Student: This site mixes charged side chains with greasy ones, so a binder has to cover nonpolar surface without stranding charges. How does a nanobody manage that on the lipocalin-like domain-containing protein from Roseateles?

The target is: MKTMTLLRRRLTLAGLLGMAGLASAQQPDSARPPVLVGHWRRTRIVLEEPVDDHLTLGADGRMTTWQVKATSRSTPQAGRWRVLEGQLMLQVPGEAEGGAPYFIHEGRLVFPNIPNRRQFWERMP

The starting nanobody is: QVQLVESGGGLVQVGGSLRLSCVVSGSFFFFYNMGWYRQAPGKRREMVADIDTFGDITYAGSVKGRFTISRDNAKKTSYLQMNNVKPEDTGVYYCRLEFLADYWGQGTQVTVSS

The two are predicted to dock like this:
Amino acid sequence: MKTMTLLRRRLTLAGLLGMAGLASAQQPDSARPPVLVGHWRRTRIVLEEPVDDHLTLGADGRMTTWQVKATSRSTPQAGRWRVLEGQLMLQVPGEAEGGAPYFIHEGRLVFPNIPNRRQFWERMP
Amino acid sequence: QVQLVESGGGLVQVGGSLRLSCVVSGSFFFFYNMGWYRQAPGKRREMVADIDTFGDITYAGSVKGRFTISRDNAKKTSYLQMNNVKPEDTGVYYCRLEFLADYWGQGTQVTVSS
């Protein structure tokens, strides 16, 4: 009979709960940084006409995207999102998951390696 | 990551036809815009044809009525059908896919000979 049985009742349980809490906080592949959660908008000029791209990233990992031009609005496309190794990973139903490098600069969402880096995504209220 | 590979370029006689293909591989089968651009030597890269998420198609005035953009979603392929080609259609043709970022192919040379 080992005295460790007594230890696992109170002290070990409290310690394990503390350690378990820390271990539970180590879920790296499901990260949804709060800074990305929200509604993002980018305006592009296509043949001298403005087109607004809209992207919502939910805290629950859902995403929606749609476009607005003149008075027309596209049907929203739903999907999933997560961050993996500095990439914003998106998945549309029935398609493979894909990623793009990103960063936040002065509250704007930026995707590098494009000629039009000045087309930042702005957070919508 | 996303890769765009053009094919189908080459030599074509004035008034002839040529079909370019762009295969999209990797991720991102959804797009805001998908299109074809071209660049003649010493000139800026210019839009030739574009299709958006609304299904709206836009052509450069110089190719309207002669070129047709289309896609095959099952093959993840965009096509540019070039009919009644002219010498001014000579250049490198690039496939573009725009979503969160812009993705470009390496280009395929089209040369229109008299």
């Amino acid at each position: 009979m080992k005295t460790m049985t007594l230890l696992r009742r109170r002290l070990t349980l409290a310690g394990l709960l503390g350690m378990a809490g820390l271990a539970s906080a180590q879920q790296p592949d499901s990260a949804r940084p709060p800074v990305l959660v929200g509604h993002w908008r980018r305006t592009r000029i296509v043949l001298e006409e403005p087109v607004d791209d809209h992207l919502t990233l939910g805290a629950d990992g859902r995403m929606t995207t749609w476009q607005v031009k003149a008075t027309s609005r596209s049907t929203p496309q739903a999907g999933r999102w997560r961050v993996l190794e500095g990439q914003l990973m998106l998945q549309v139903p029935g398609e493979a998951e894909g990623g793009a490098p990103y960063f936040i600069h002065e509250g704007r969402l930026v995707f590098p390696n494009i000629p039009n880096r000045r087309q930042f995504w702005e957070r919508m209220p | 990551q996303v890769q765009l590979v053009e094919s189908g370029g080459g030599l074509v006689q004035v008034g002839g036809s040529l079909r370019l293909s762009c295969v999209v591989s990797g991720s991102f089968f959804f797009f805001y815009n998908m299109g074809w651009y071209r660049q003649a030597p010493g000139k800026r890269r210019e839009m030739v044809a574009d299709i958006d998420t609304f299904g709206d198609i836009t052509y450069a005035g110089s190719v309207k009525g002669r070129f047709t953009i289309s896609r095959d979603n099952a093959k993840k392929t965009s096509y540019l059908q070039m009919n009644n080609v002219k010498p001014e259609d000579t250049g490198v043709y690039y496939c573009r896919l725009e979503f969160l970022a812009d993705y470009w192919g390496q280009g395929t040379q089209v040369t229109v000979s008299s």

Tutor: We can follow it through mutations in the binder, numbered sequentially along each chain rather than by an antibody scheme. Every structure and binding verdict here comes from computation, not experiment.

Student: What happens with F29Y and E98N plus D102H?

Tutor: The predicted effect is negative. In CDR3, E98 forms salt bridges with target R42 and R44, whereas neutral N98 hydrogen-bonds to R42 and rests against R44. Y29 loses a faint contact, and H102 meets target Q119. The lost charge pairing is a plausible cause, and the start remains the running best.

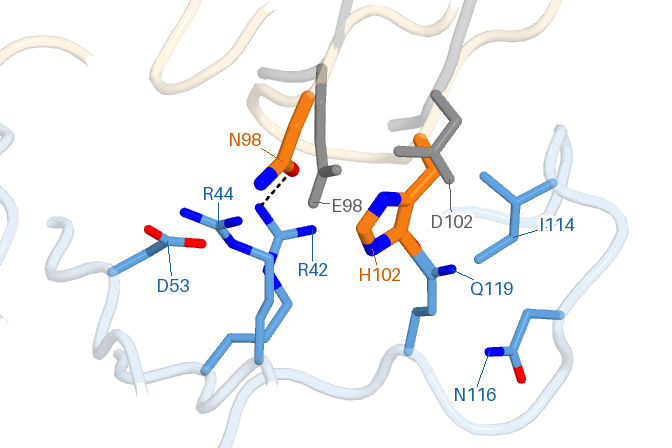
E98N and D102H near target R42, R44 and Q119, with old side chains gray, new ones orange and target residues blue. Throughout, dashed lines are the polar contacts of just the one model drawn; the discussion ignores those that don't recur across predictions.

Student: And F29K with D102W?

Tutor: That candidate is computed to be strongly unfavorable. The original residues only graze target E95 and I114. No reliable binding arrangement emerges, so contacts cannot explain the drop.

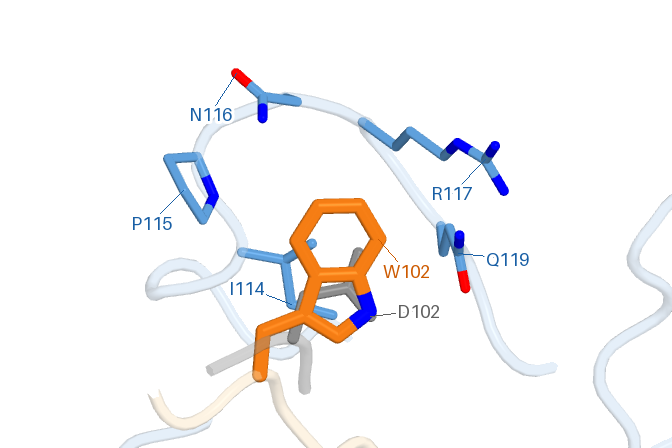
D102W beside target I114, P115 and R117.

Student: What about F29Y, N33R and D56H?

Tutor: They are predicted to be harmful. In CDR1, N33 hydrogen-bonds to target R44, but R33, while touching target V46, brings positive charge near target R44 and K69, which probably repel it. H56 also gives up a salt bridge to K69, and Y29 still just brushes target E95.

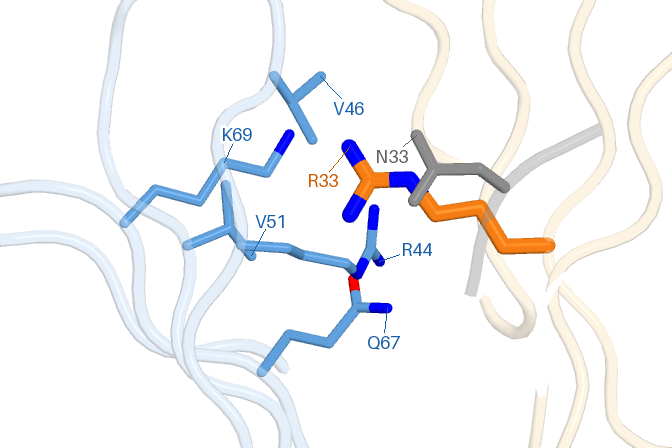
N33R among target R44, V46 and K69.

Student: How do S27W and F99D fare?

Tutor: This candidate is predicted to bind far more weakly. S27 skims the target's A96 to G98 stretch, while F99 lies against target L90 and hydrogen-bonds to R42 through its backbone. Aspartate may suit that greasy spot poorly, but without a dependable model of the complex, this is conjecture.

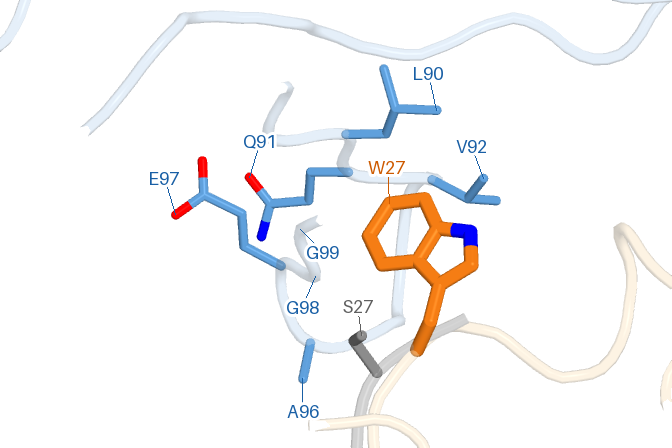
S27W laid onto the earlier design's pose, near target A96, E97 and G98.

Student: What do F29I and Y32F do?

Tutor: Their predicted effect is negative. Y32 hydrogen-bonds to target T65 and touches D53, Q67 and W121, of which F32 keeps only W121. I29 gains contact with target E97 to G99, but the binder repositions and its F28 leaves target L90, so the cause is hard to place. The start still stands.

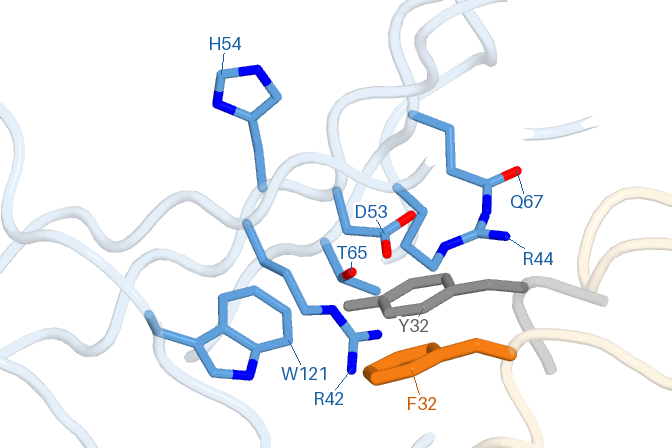
Y32F near target D53, T65, Q67 and W121.

Student: And Y32S together with A101D and D102E?

Tutor: That is computed to be strongly favorable, and becomes the running best. S32 gives up the tyrosine's contacts. In CDR3, D101 hydrogen-bonds to target N113 and E102 meets P115, where their predecessors hardly reached the target. The binder settles differently, with backbone hydrogen bonds from F28 and F29 to target E95 and from F30 to target Q77. A smaller residue 32 may allow this fit, but no mutation earns the credit alone.

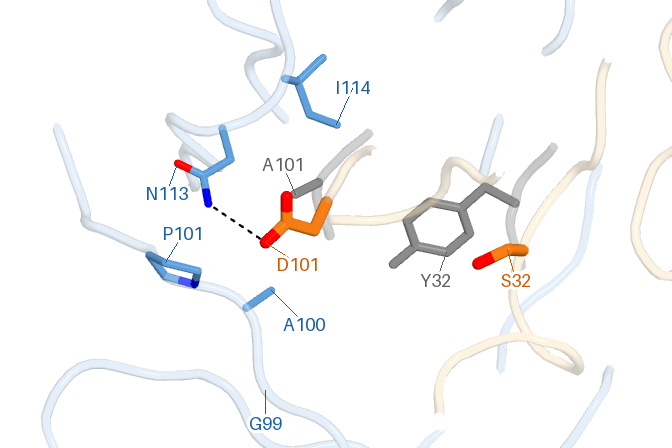
Y32S and A101D, with the old binder laid onto the new pose, and target P101, N113 and I114.

Student: From there, what about I57L and E98H?

Tutor: They are predicted to be very harmful. Residue 57 makes no lasting contact either way. H98 rests against target R44, but loses the glutamate's salt bridge to R42 and its contact with I114. As with E98N, this suggests that these arginines favor an acid.

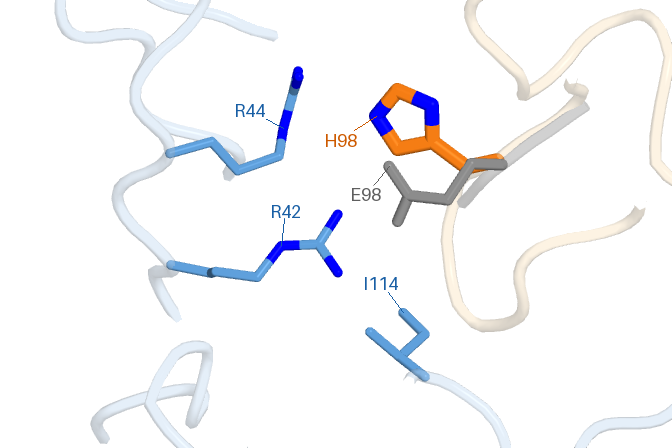
E98H beside target R42, R44 and I114.

Student: How about S27K with E102Y?

Tutor: The pair is predicted to be harmless, with no gain, so it is not carried forward. K27 leans on target G98, and Y102 spreads from target P115 onto N113 and I114. Binder D52 loses its salt bridge to target K69, perhaps offsetting the added contact.

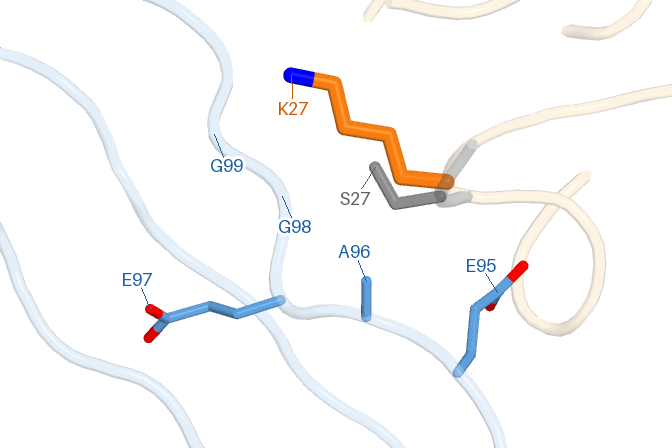
S27K alongside target E95, E97 and G98.

Student: What comes of F30Y and F99R?

Tutor: Binding is predicted to be weaker. Y30 keeps target E95 but loses Q77 and V92. R99 gains a salt bridge to target D53 and a hydrogen bond to T65, yet abandons L90 and the backbone bond to R42, whose positive charge now lies near its own. The new polar bonds apparently do not repay those losses.

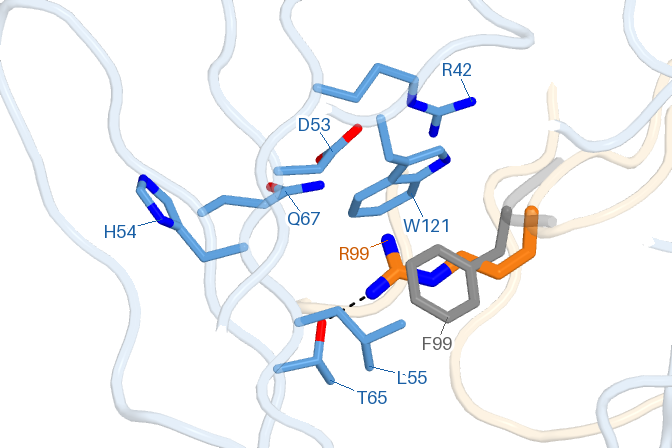
F99R near target R42, D53 and T65.

Student: And F29W, F30D and D50S?

Tutor: The combination is computed to be unfavorable. W29 loses the backbone bond to target E95. D30 only brushes target Q77 and V92, where F30 made a backbone bond and nonpolar contact, respectively. In CDR2, S50 lets go of target V46. A loosened CDR1 is a likely contributor.

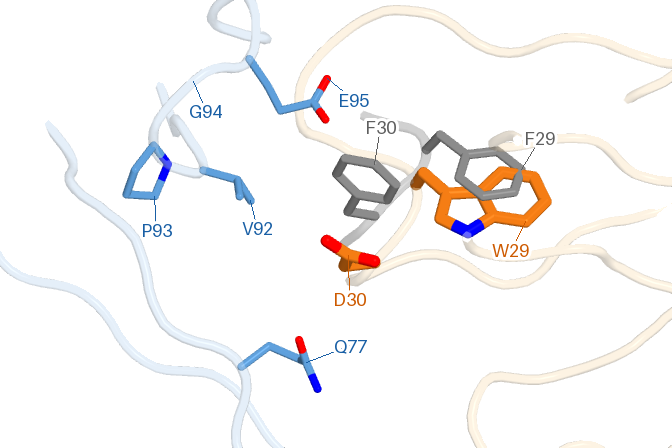
F30D and F29W by target Q77, V92 and E95.

Student: What about F31L with D101Y?

Tutor: The predicted effect is neutral, and the running best stays. L31 keeps target L90 and V92 but releases M63, T65 and Q77. Y101 trades the hydrogen bond to target N113 for broader contact that includes P101 and F111. Gains and losses may cancel.

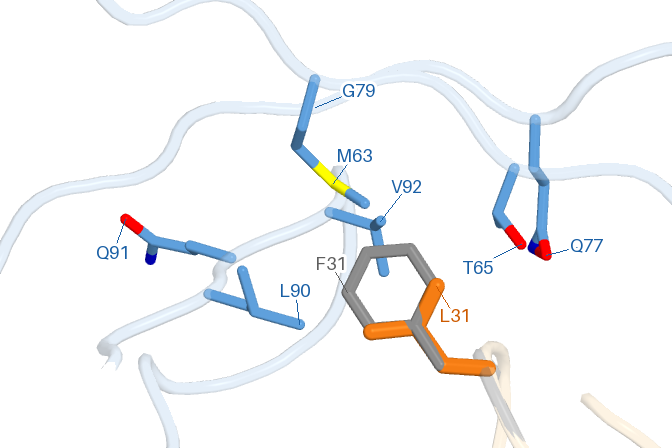
F31L among target M63, T65, Q77, L90 and V92.

Student: How do D56A and R96N turn out?

Tutor: They are predicted to be helpful, giving a new running best. D56 by now only grazes target K69 and S72, so alanine sacrifices little, and residue 96 has no stable target contact before or after. Binder N33 regains its hydrogen bond to target R44, but the mutated residues' own contacts do not explain the gain.

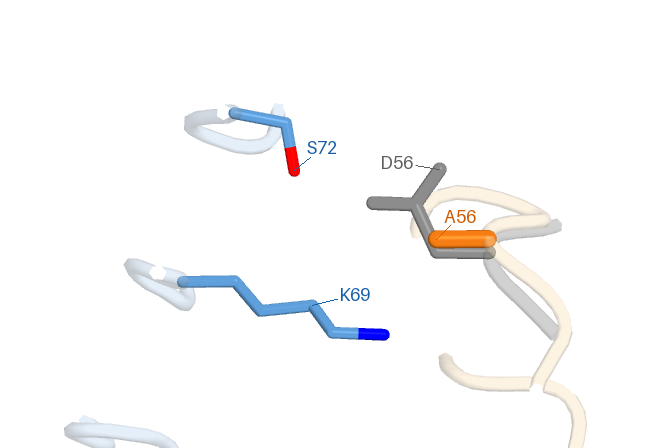
D56A near target K69 and S72.

Student: And F31L paired with T53P?

Tutor: This candidate is predicted to bind more tightly and is carried forward. L31 again narrows its contacts to target L90 and V92, while P53, like the threonine, hardly meets target Q67 and Q77. Binder S27 gains a hydrogen bond to the backbone of target A96, and binder F54 reaches target W66. Proline might stiffen CDR2 usefully, though it is never tested alone.

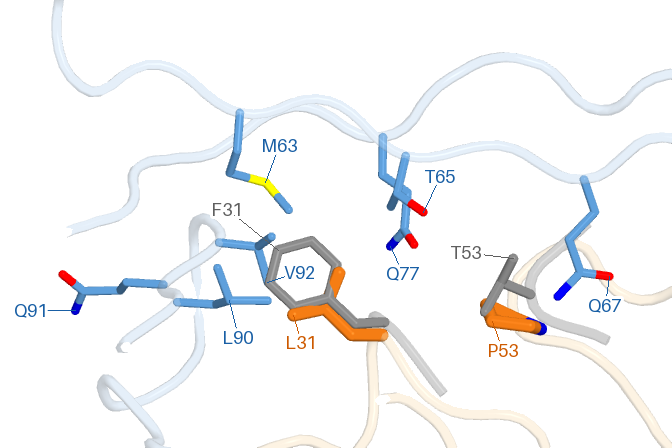
F31L and T53P with target Q67, Q77, L90 and V92.

Student: What happens with G26L, S27G and F28V?

Tutor: The predicted effect is negative. L26 finds no partner. Without serine's hydroxyl, G27 loses the hydrogen bonds to the backbone of target A96 and G98. V28 loses the phenylalanine's backbone bond to target E95 and its close fit over G98 and G99. Smaller side chains seem to hold this target loop less well.

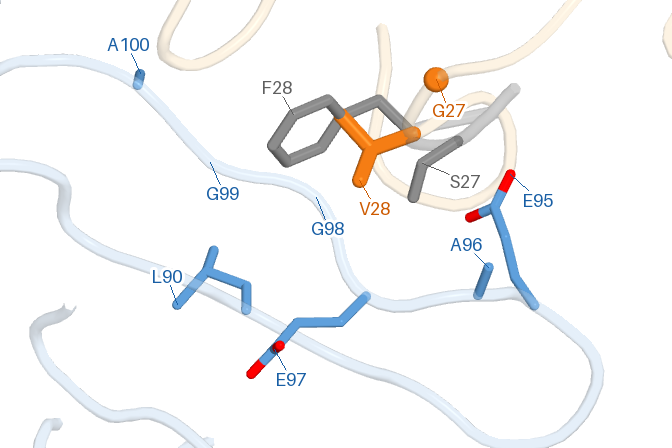
F28V and S27G against target E95, A96, G98 and G99.

Student: And D52A with L100I?

Tutor: They are computed to be highly unfavorable. A52 loses the salt bridge to target K69 and most contact with Q67. L100 nestles among target L90, F111 and W121, whereas I100, branched nearer the backbone, retains only F111. Since that salt bridge vanished earlier without net cost, the leucine's shape may matter more, though the mutations are not separated.

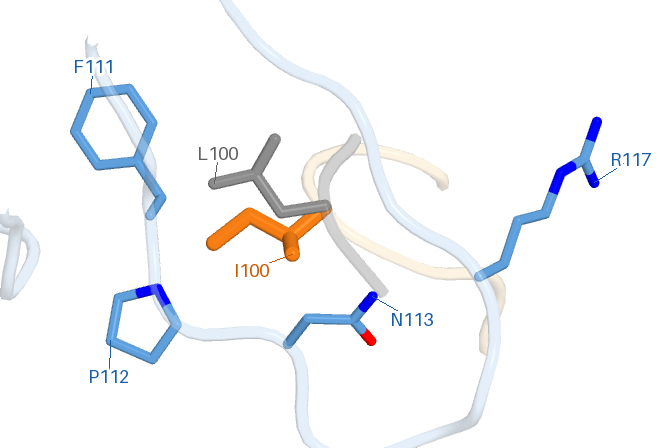
L100I, with the old binder laid onto the new pose, near target F111 and N113.

Student: What about G26I and F99L?

Tutor: Much weaker binding is predicted. I26 loses the glycine's faint contact with target A96. L99 keeps the backbone bond to target R42 but loses the ring's contact with W121. The binder moves, and residues 28 to 30 lose backbone bonds to target E95 and Q77. Either mutation could be responsible.

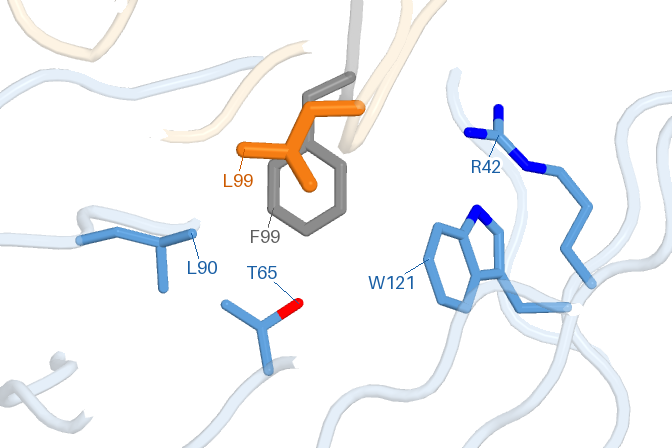
F99L near target R42, L90 and W121.

Student: How do L31V, D50G and L100G fare?

Tutor: They are predicted to be severely harmful. V31 leaves target L90 and V92 for T65, and G50 releases target V46. With no side chain, G100 cannot fill the space among target L90, F111 and W121. Uncovering this nonpolar surface probably accounts for much of the loss.

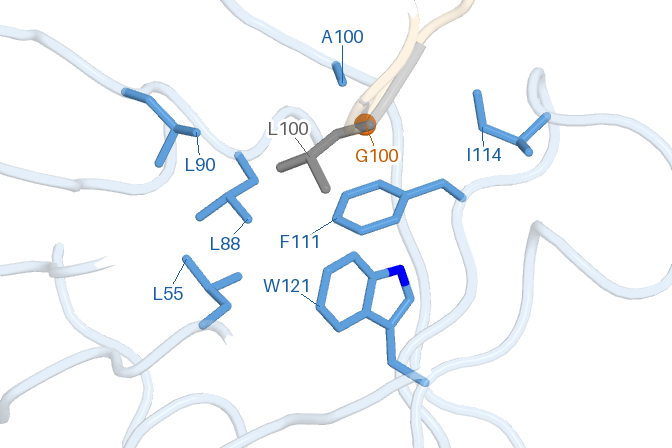
L100G amid target L90, F111 and W121.

Student: Which design comes out best overall?

Tutor: The one carrying F31L, Y32S, T53P, D56A, R96N, A101D and D102E. It is predicted to bind far more tightly than the start, with a confidently modelled interface.

Its sequence is: QVQLVESGGGLVQVGGSLRLSCVVSGSFFFLSNMGWYRQAPGKRREMVADIDPFGAITYAGSVKGRFTISRDNAKKTSYLQMNNVKPEDTGVYYCNLEFLDEYWGQGTQVTVSS

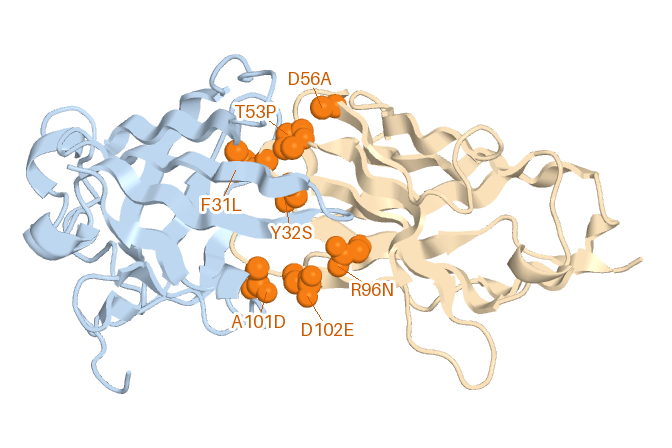
The whole final complex, with the target pale blue, the binder pale orange and side chains that differ from the start as orange spheres.

Student: So what does this target want from a binder?

Tutor: The predictions favor nonpolar side chains at the center: binder L100 against target L90, F111 and W121, an aromatic F99 against W121, and leucine or phenylalanine at 31 against L90 and V92. They also favor acids by the target's arginines, with binder E98 pairing with R42 and R118, and the more replaceable E102 with R118.

In CDR1, they favor a small residue at 32, and S27 followed by phenylalanines at 28 to 30, which hold the target's E95 loop largely through backbone hydrogen bonds. In CDR2, D52 meets target K69 and F54 covers W66 and Q67.

Although mutations always come in groups here, the predictions argue against arginine at binder positions 33 or 99, removing the acid at 98, shrinking or rebranching L100, and replacing the ring at 99.